# Editing a nanobody against Actinomyces excisionase

The target is excisionase from Actinomyces.

Target sequence: MSTTFLTIADVAERLQLSAQGVRSLILSGDLPAIQVGARHLWRVPEDAFDAYVERQLASTREMVAAGRGEG

Starting nanobody, numbered sequentially along the chain: EVQLVESGGGLVQAGGSLRLSCAASGFTVSRRNMYWYRQAPGKEREWVAAIFRNGGTAYADSVKGRFTISRDNSKNTVYLQMNSLKPEDTAVYYCNVWLQDASGTWTEYWGQGTQVTVSS

Every structure and binding outcome described here comes from computational prediction, and none has been measured.

## Y35→R

The binder's Y35, in CDR1, hydrogen-bonds to the backbone of target A33 and rests against A33 and I34. What happens when arginine takes its place?

Predicted affinity falls sharply, and the starting design remains the reference, the design to beat. The candidate cannot be placed reliably on the target. A flexible, charged side chain probably makes a poor substitute for a ring that covers nonpolar surface while presenting a hydroxyl to the backbone.

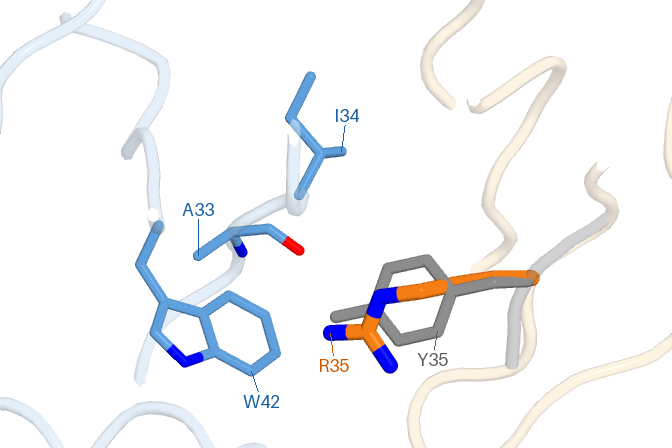
Y35→R is laid onto the reference pose beside target A33, I34 and W42, with the old side chain gray, the new one orange and target residues blue. Each close-up shows one of several predicted models, with close polar atoms joined by dashes; some don't hold up in repeat predictions, and the text doesn't count them.

## L99→V

L99, in the binder's CDR3, makes no lasting contact with the target. Does shortening it to valine matter?

Computed binding goes up, and this candidate becomes the reference. V99 has no steady target partner either, so the contacts do not explain the gain. An indirect effect on the loop is possible, since neighboring W98 lies against target L27 and W42.

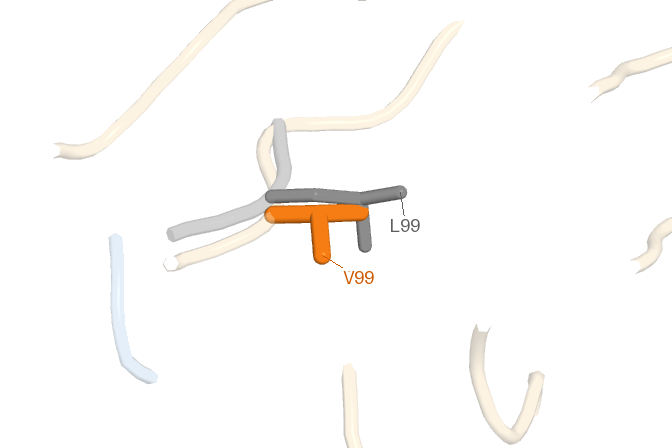
L99→V is shown with no target residue near enough to draw.

## F52→W

In the reference, the binder's CDR2 residue F52 sits against target P32, A33 and I34. How does the larger ring system of tryptophan fare here?

The candidate is predicted to bind much more weakly, so F52 stays. W52 still meets P32 and A33 but loses I34, and binder Y35 loses a contact it has with target W42 in the reference. The extra bulk may shift how the two surfaces sit together.

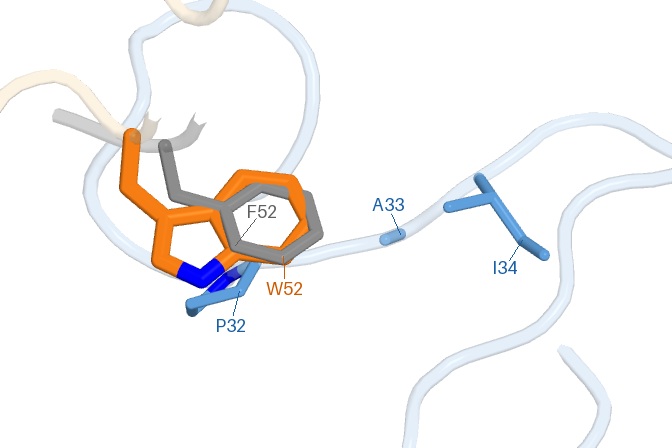
F52→W is shown with target P32, A33 and I34.

## F52→I and W106→L

Binder F52 covers target P32, A33 and I34, while W106 in CDR3 leans on target L27 and S28. What follows when both aromatics become branched aliphatic residues?

The pair is computed to be strongly unfavorable and is dropped. No dependable bound arrangement emerges. Losing broad ring surfaces is a plausible cause, though the cost cannot be divided between the edits.

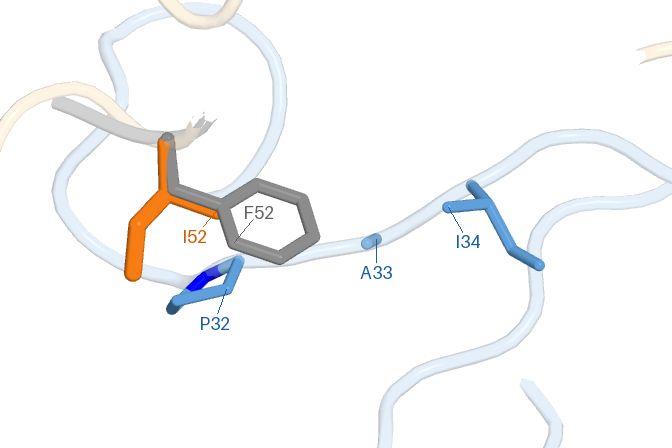
F52→I is laid onto the reference pose near target P32, A33 and I34.

## A50→D

The binder's A50, in CDR2, only grazes target I34. What does an aspartate do in this spot?

Computed binding goes down steeply, and alanine is kept. The position of the binder becomes uncertain. A likely reason is that a carboxylate next to isoleucine would give up water without gaining a polar partner, and it also needs more room than a methyl group.

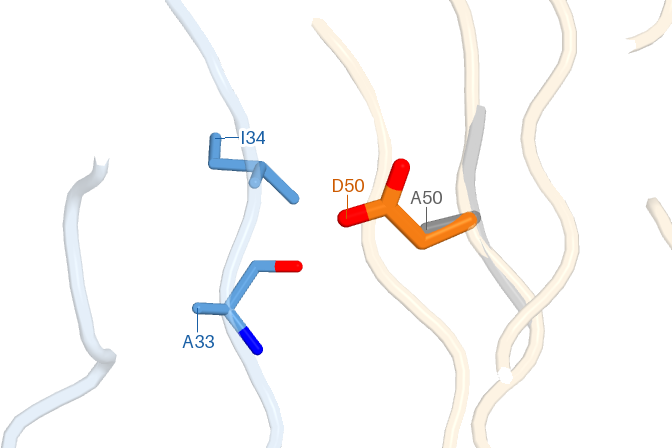
A50→D is overlaid on the reference pose with target A33 and I34.

## F52→M

Methionine is hydrophobic and close to phenylalanine in size. How does it compare with binder F52 against target P32, A33 and I34?

Predicted binding is greatly reduced, and the reference stands. With no trustworthy pose, new contacts cannot be assigned. A flexible chain presumably fails to reproduce the flat, rigid face of the ring.

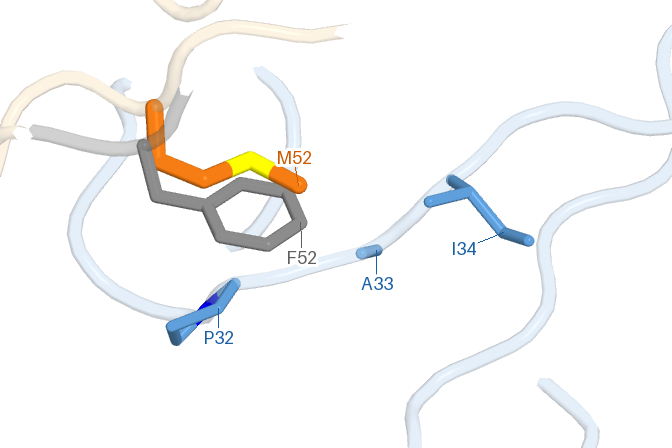
F52→M appears beside target P32, A33 and I34.

## Y35→N

Binder Y35 hydrogen-bonds to the backbone of target A33 and, in this reference, touches A33, I34 and W42. What if asparagine, another hydrogen-bonding residue, replaces it?

Predicted affinity falls a long way, so tyrosine remains. The candidate has no well-defined placement on the target. Asparagine is probably too short to reach the same backbone group, and it offers little nonpolar surface.

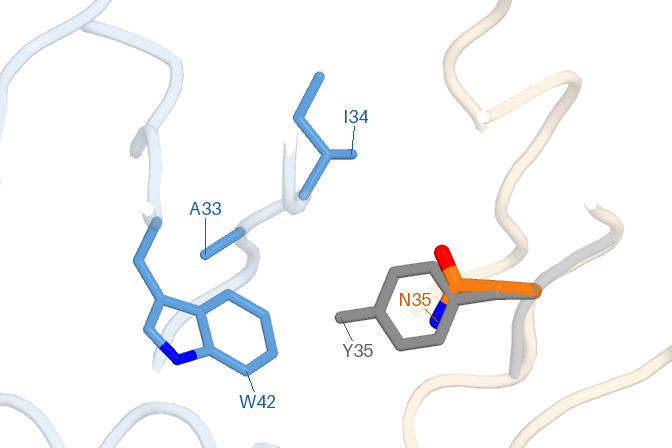
Y35→N is laid onto the reference pose with target A33, I34 and W42.

## A50→W

Binder A50 has only marginal contact with target I34. What comes of putting a large hydrophobic residue, tryptophan, there?

This edit is computed to be highly unfavorable and is not kept. The complex cannot be modelled with confidence. Since aspartate and tryptophan both fare badly despite their different chemistry, limited space is a reasonable inference.

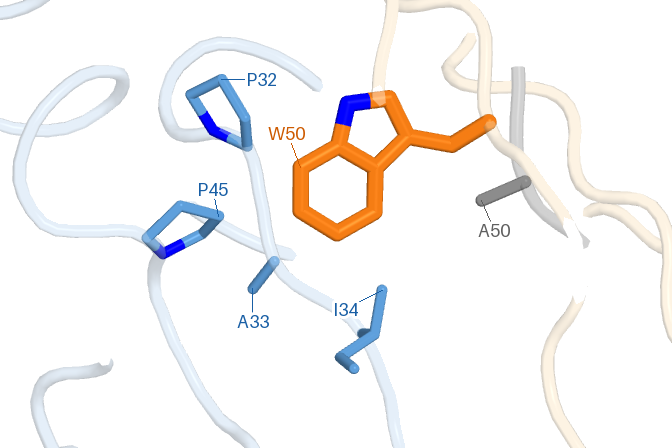
A50→W is shown among target P32, A33, I34 and P45.

## F52→V

The ring of binder F52 lies across target P32, A33 and I34. How does a compact valine perform in its place?

The candidate is predicted to bind far more weakly, leaving the reference as it is. No reliable pose is found. Valine keeps the nonpolar character but likely lacks the reach and shape to cover this stretch.

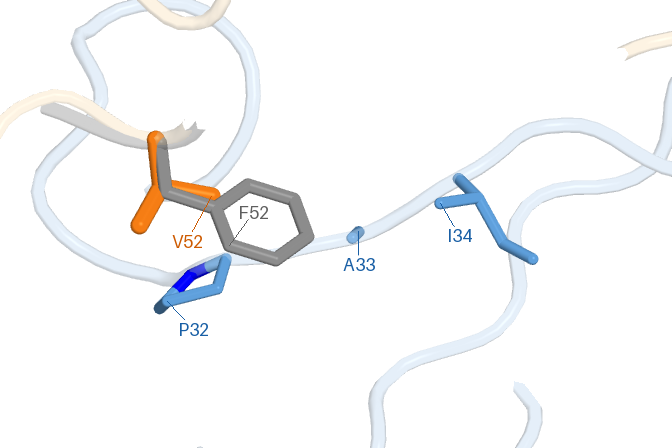
F52→V is overlaid on the reference pose near target P32, A33 and I34.

## G56→D and A58→L

Neither G56 nor A58, both in the binder's CDR2, touches the target consistently. What is the effect of adding a charge at the first and a larger nonpolar side chain at the second?

Predicted affinity rises, and both edits enter the reference. L58 now reaches target F5 and I34, whereas D56 finds no steady partner. Elsewhere, binder R53 settles against target D30, while binder Y35 loses target W42 and binder F52 loses target I34. The new hydrophobic contact at L58 is a plausible explanation, but the edits arrive together, so neither can take the credit alone.

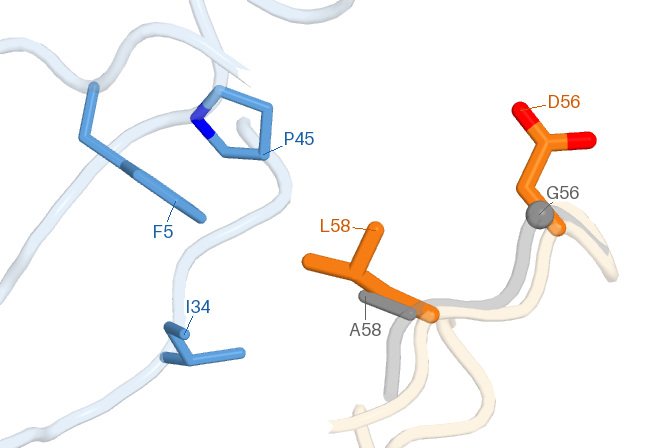
G56→D and A58→L are shown with target F5, I34 and P45.

## N33→F and F52→L

The binder's N33, in CDR1, hydrogen-bonds to the backbone of target I26, and its F52 now rests on target P32 and A33. How does the design respond to phenylalanine at 33 and leucine at 52?

Computed binding goes down by a wide margin, and neither edit is retained. The candidate lacks a convincing bound pose. Phenylalanine cannot make the side-chain hydrogen bond of asparagine, and leucine removes the ring at 52; either change or both could be responsible.

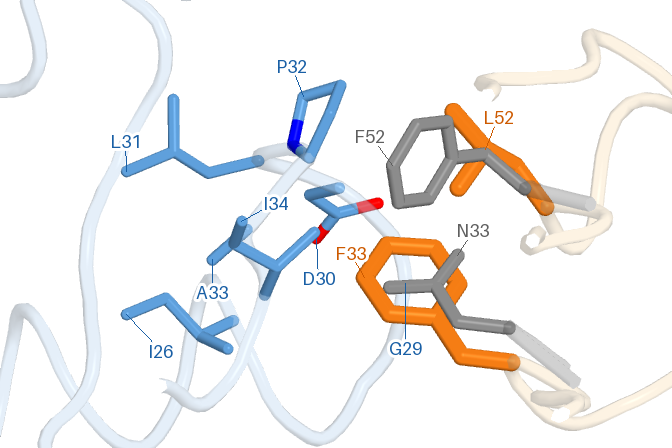
N33→F and F52→L appear with target I26 and the stretch from G29 to I34.

## F52→Y

Tyrosine keeps the ring that binder F52 sets against target P32 and A33, and adds a hydroxyl. What difference does that make?

Predicted binding is much reduced, so phenylalanine stays. The binding geometry is too uncertain to read contacts from. The hydroxyl may lack room, or may be buried without a hydrogen-bond partner.

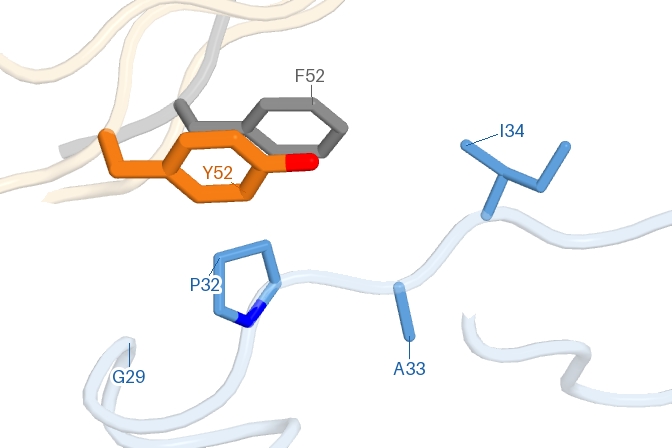
F52→Y is shown with target G29, P32, A33 and I34.

## F52→M alongside D56 and L58

Binder F52 contacts target P32 and A33 in a reference that now carries D56 and L58. How does methionine fare in this setting?

Predicted affinity again falls sharply, and the edit is discarded. M52 touches only P32. Other contacts also disappear: binder Y35 with target A33, the close packing of binder R53 with target D30, and binder L58 with target F5. This suggests that the phenyl ring helps seat the surrounding interface.

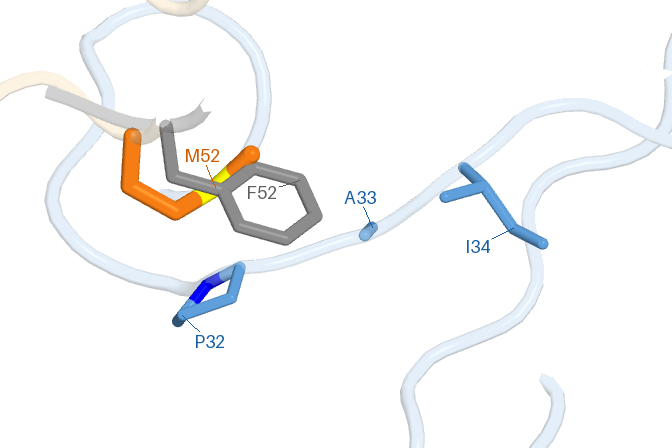
F52→M is drawn next to target P32, A33 and I34.

## V99→A

V99 in the binder's CDR3 has no persistent target contact. What happens when it is trimmed to alanine?

The candidate is predicted to bind more tightly and becomes the reference. A99 makes no steady contact either, and binder R53 loses its close packing with target D30 while keeping the salt bridge, so the contacts offer no explanation. The trend from leucine through valine to alanine suggests that a smaller residue may help CDR3 adopt a suitable shape.

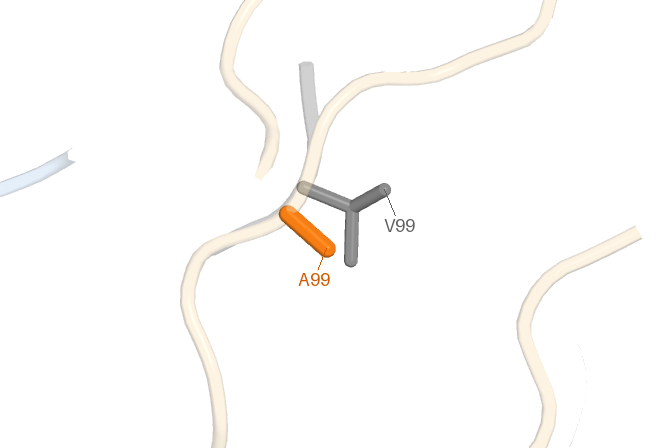
V99→A is shown with no target residue close enough to include.

## L58→M

Binder L58 nestles against target F5 and I34. Does an unbranched methionine change the picture?

Predicted binding is essentially unchanged, and the reference keeps leucine. M58 holds on to F5 and trades I34 for target P45, while binder W98 loses a hydrogen bond it makes to target Q35 in the reference. This nonpolar patch seems able to accept either side chain.

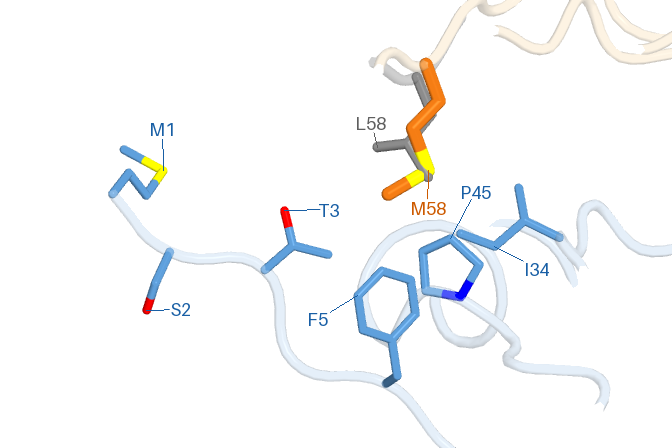
L58→M is shown with target M1, S2, T3, F5, I34 and P45.

## R53→K and T57→G

In the binder's CDR2, R53 hydrogen-bonds to the backbone of target S28, lies against G29 and forms a salt bridge with D30. Binder T57 has no regular partner. What results from lysine at 53 together with glycine at 57?

Computed binding stays about level, and the edits are not carried forward. K53 keeps the G29 contact and the salt bridge but lacks the hydrogen bond, and G57 makes no steady contact. The positive charge may matter more than that bond, although the two edits could also offset each other.

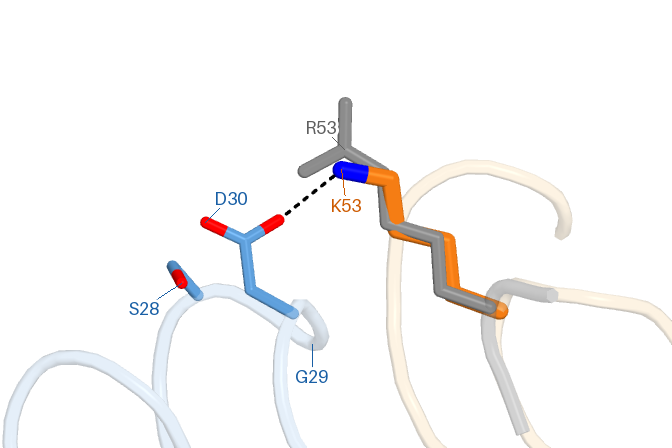
R53→K appears beside target S28, G29 and D30.

## A102→S

A102, in the binder's CDR3, does not engage the target in any lasting way. What does the added hydroxyl of serine do?

Predicted affinity holds roughly steady, so A102 remains. S102 also forms no stable contact, which fits a position where a small change has little bearing on the interface.

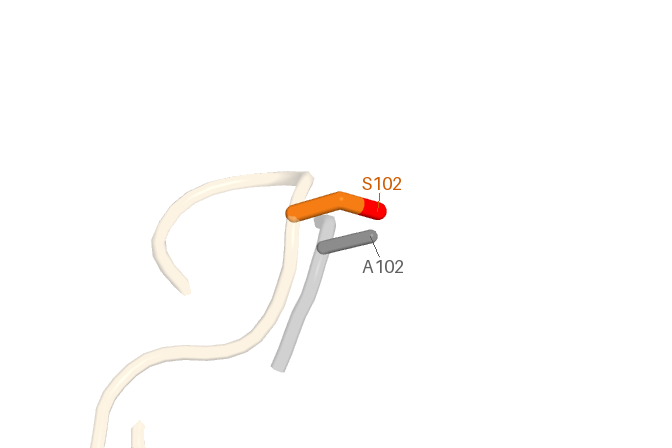
A102→S is shown with no target residue within drawing range.

## Y35→I and L58→T

Binder Y35 hydrogen-bonds to the backbone of target A33 and touches A33 and I34, while binder L58 meets target F5 and I34. How do isoleucine and threonine serve in these places?

Together they are computed to be very unfavorable, and both are left behind. I35 retains only the I34 contact, and T58 merely brushes target P45. Binder N33 also loses its hydrogen bond to the backbone of target I26. The loss of backbone bonds and nonpolar coverage probably explains the drop, but each edit's share is unknown.

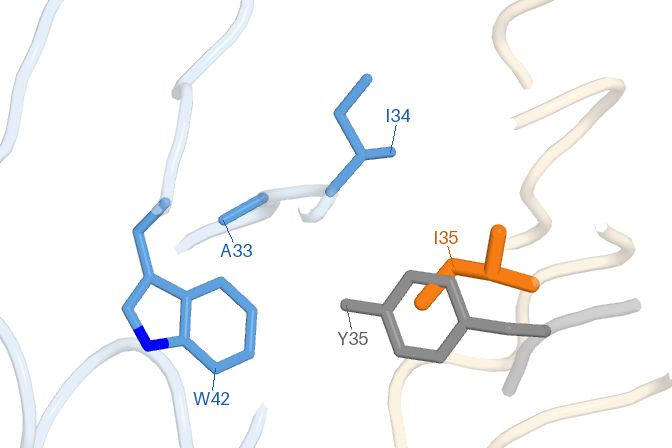
Y35→I is shown with target A33, I34 and W42.

## F52→Y alongside A99

In the reference carrying A99, binder F52 lies against target P32, A33 and I34. What does tyrosine do in this context?

The candidate is predicted to bind much more weakly, and F52 is retained. Y52 touches P32 and A33 but misses I34, and binder Y35 no longer rests on target A33. As with tryptophan, an enlarged side chain appears to disturb the fit of its neighbor.

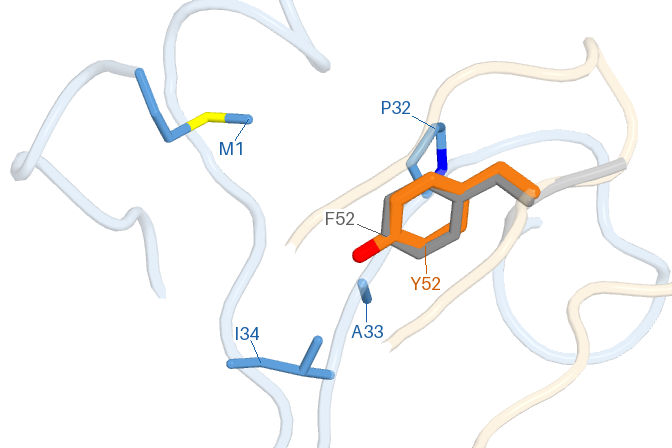
F52→Y is drawn with target M1, P32, A33 and I34.

## The resulting design and what the target wants

The best design overall carries G56→D, A58→L and L99→A, the last reached by way of valine. It is predicted to bind far more tightly than the starting nanobody.

Final sequence: EVQLVESGGGLVQAGGSLRLSCAASGFTVSRRNMYWYRQAPGKEREWVAAIFRNGDTLYADSVKGRFTISRDNSKNTVYLQMNSLKPEDTAVYYCNVWAQDASGTWTEYWGQGTQVTVSS

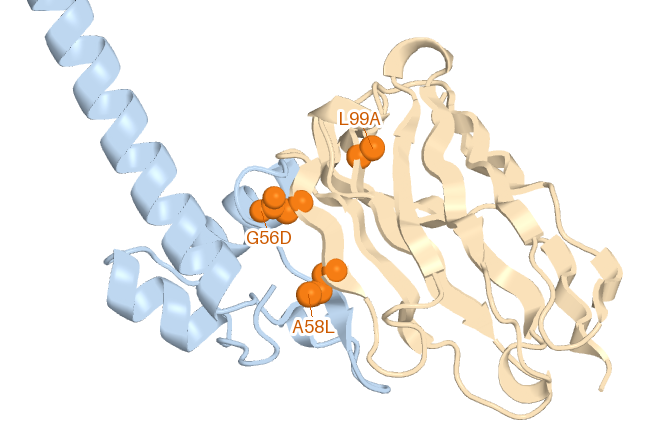
The whole final complex is shown with the target pale blue, the binder pale orange and the side chains that differ from the start as orange spheres.

The predictions favor a binder that fits closely over target P32, A33 and I34. At binder position 52 that means phenylalanine, since every candidate with an aliphatic, flexible or larger aromatic replacement has much lower predicted affinity. At 35 they favor tyrosine, which combines nonpolar contact with a hydrogen bond to the target backbone. At 50 they favor a small alanine over charge or bulk.

Around this center, the favored design sets leucine at 58 against target F5 and I34, with methionine about as good, and carries D56, whose separate contribution is unknown. A positive residue at 53 pairs with target D30, and binder N33 hydrogen-bonds to the backbone of target I26 and L31. In CDR3, W98 meets target L27, Q35 and W42, and W106 covers target L27 and S28. The framework adds W47 against target I34 and E44 against target A38. These last residues, from R53 onward in this account, are supported by their modelled contacts, as none is edited alone.

Overall, the predictions favor leaving the binder's Y35, A50 and F52 intact, extending nonpolar contact toward target F5, and keeping binder position 99 small, even though it has no steady contact with the target.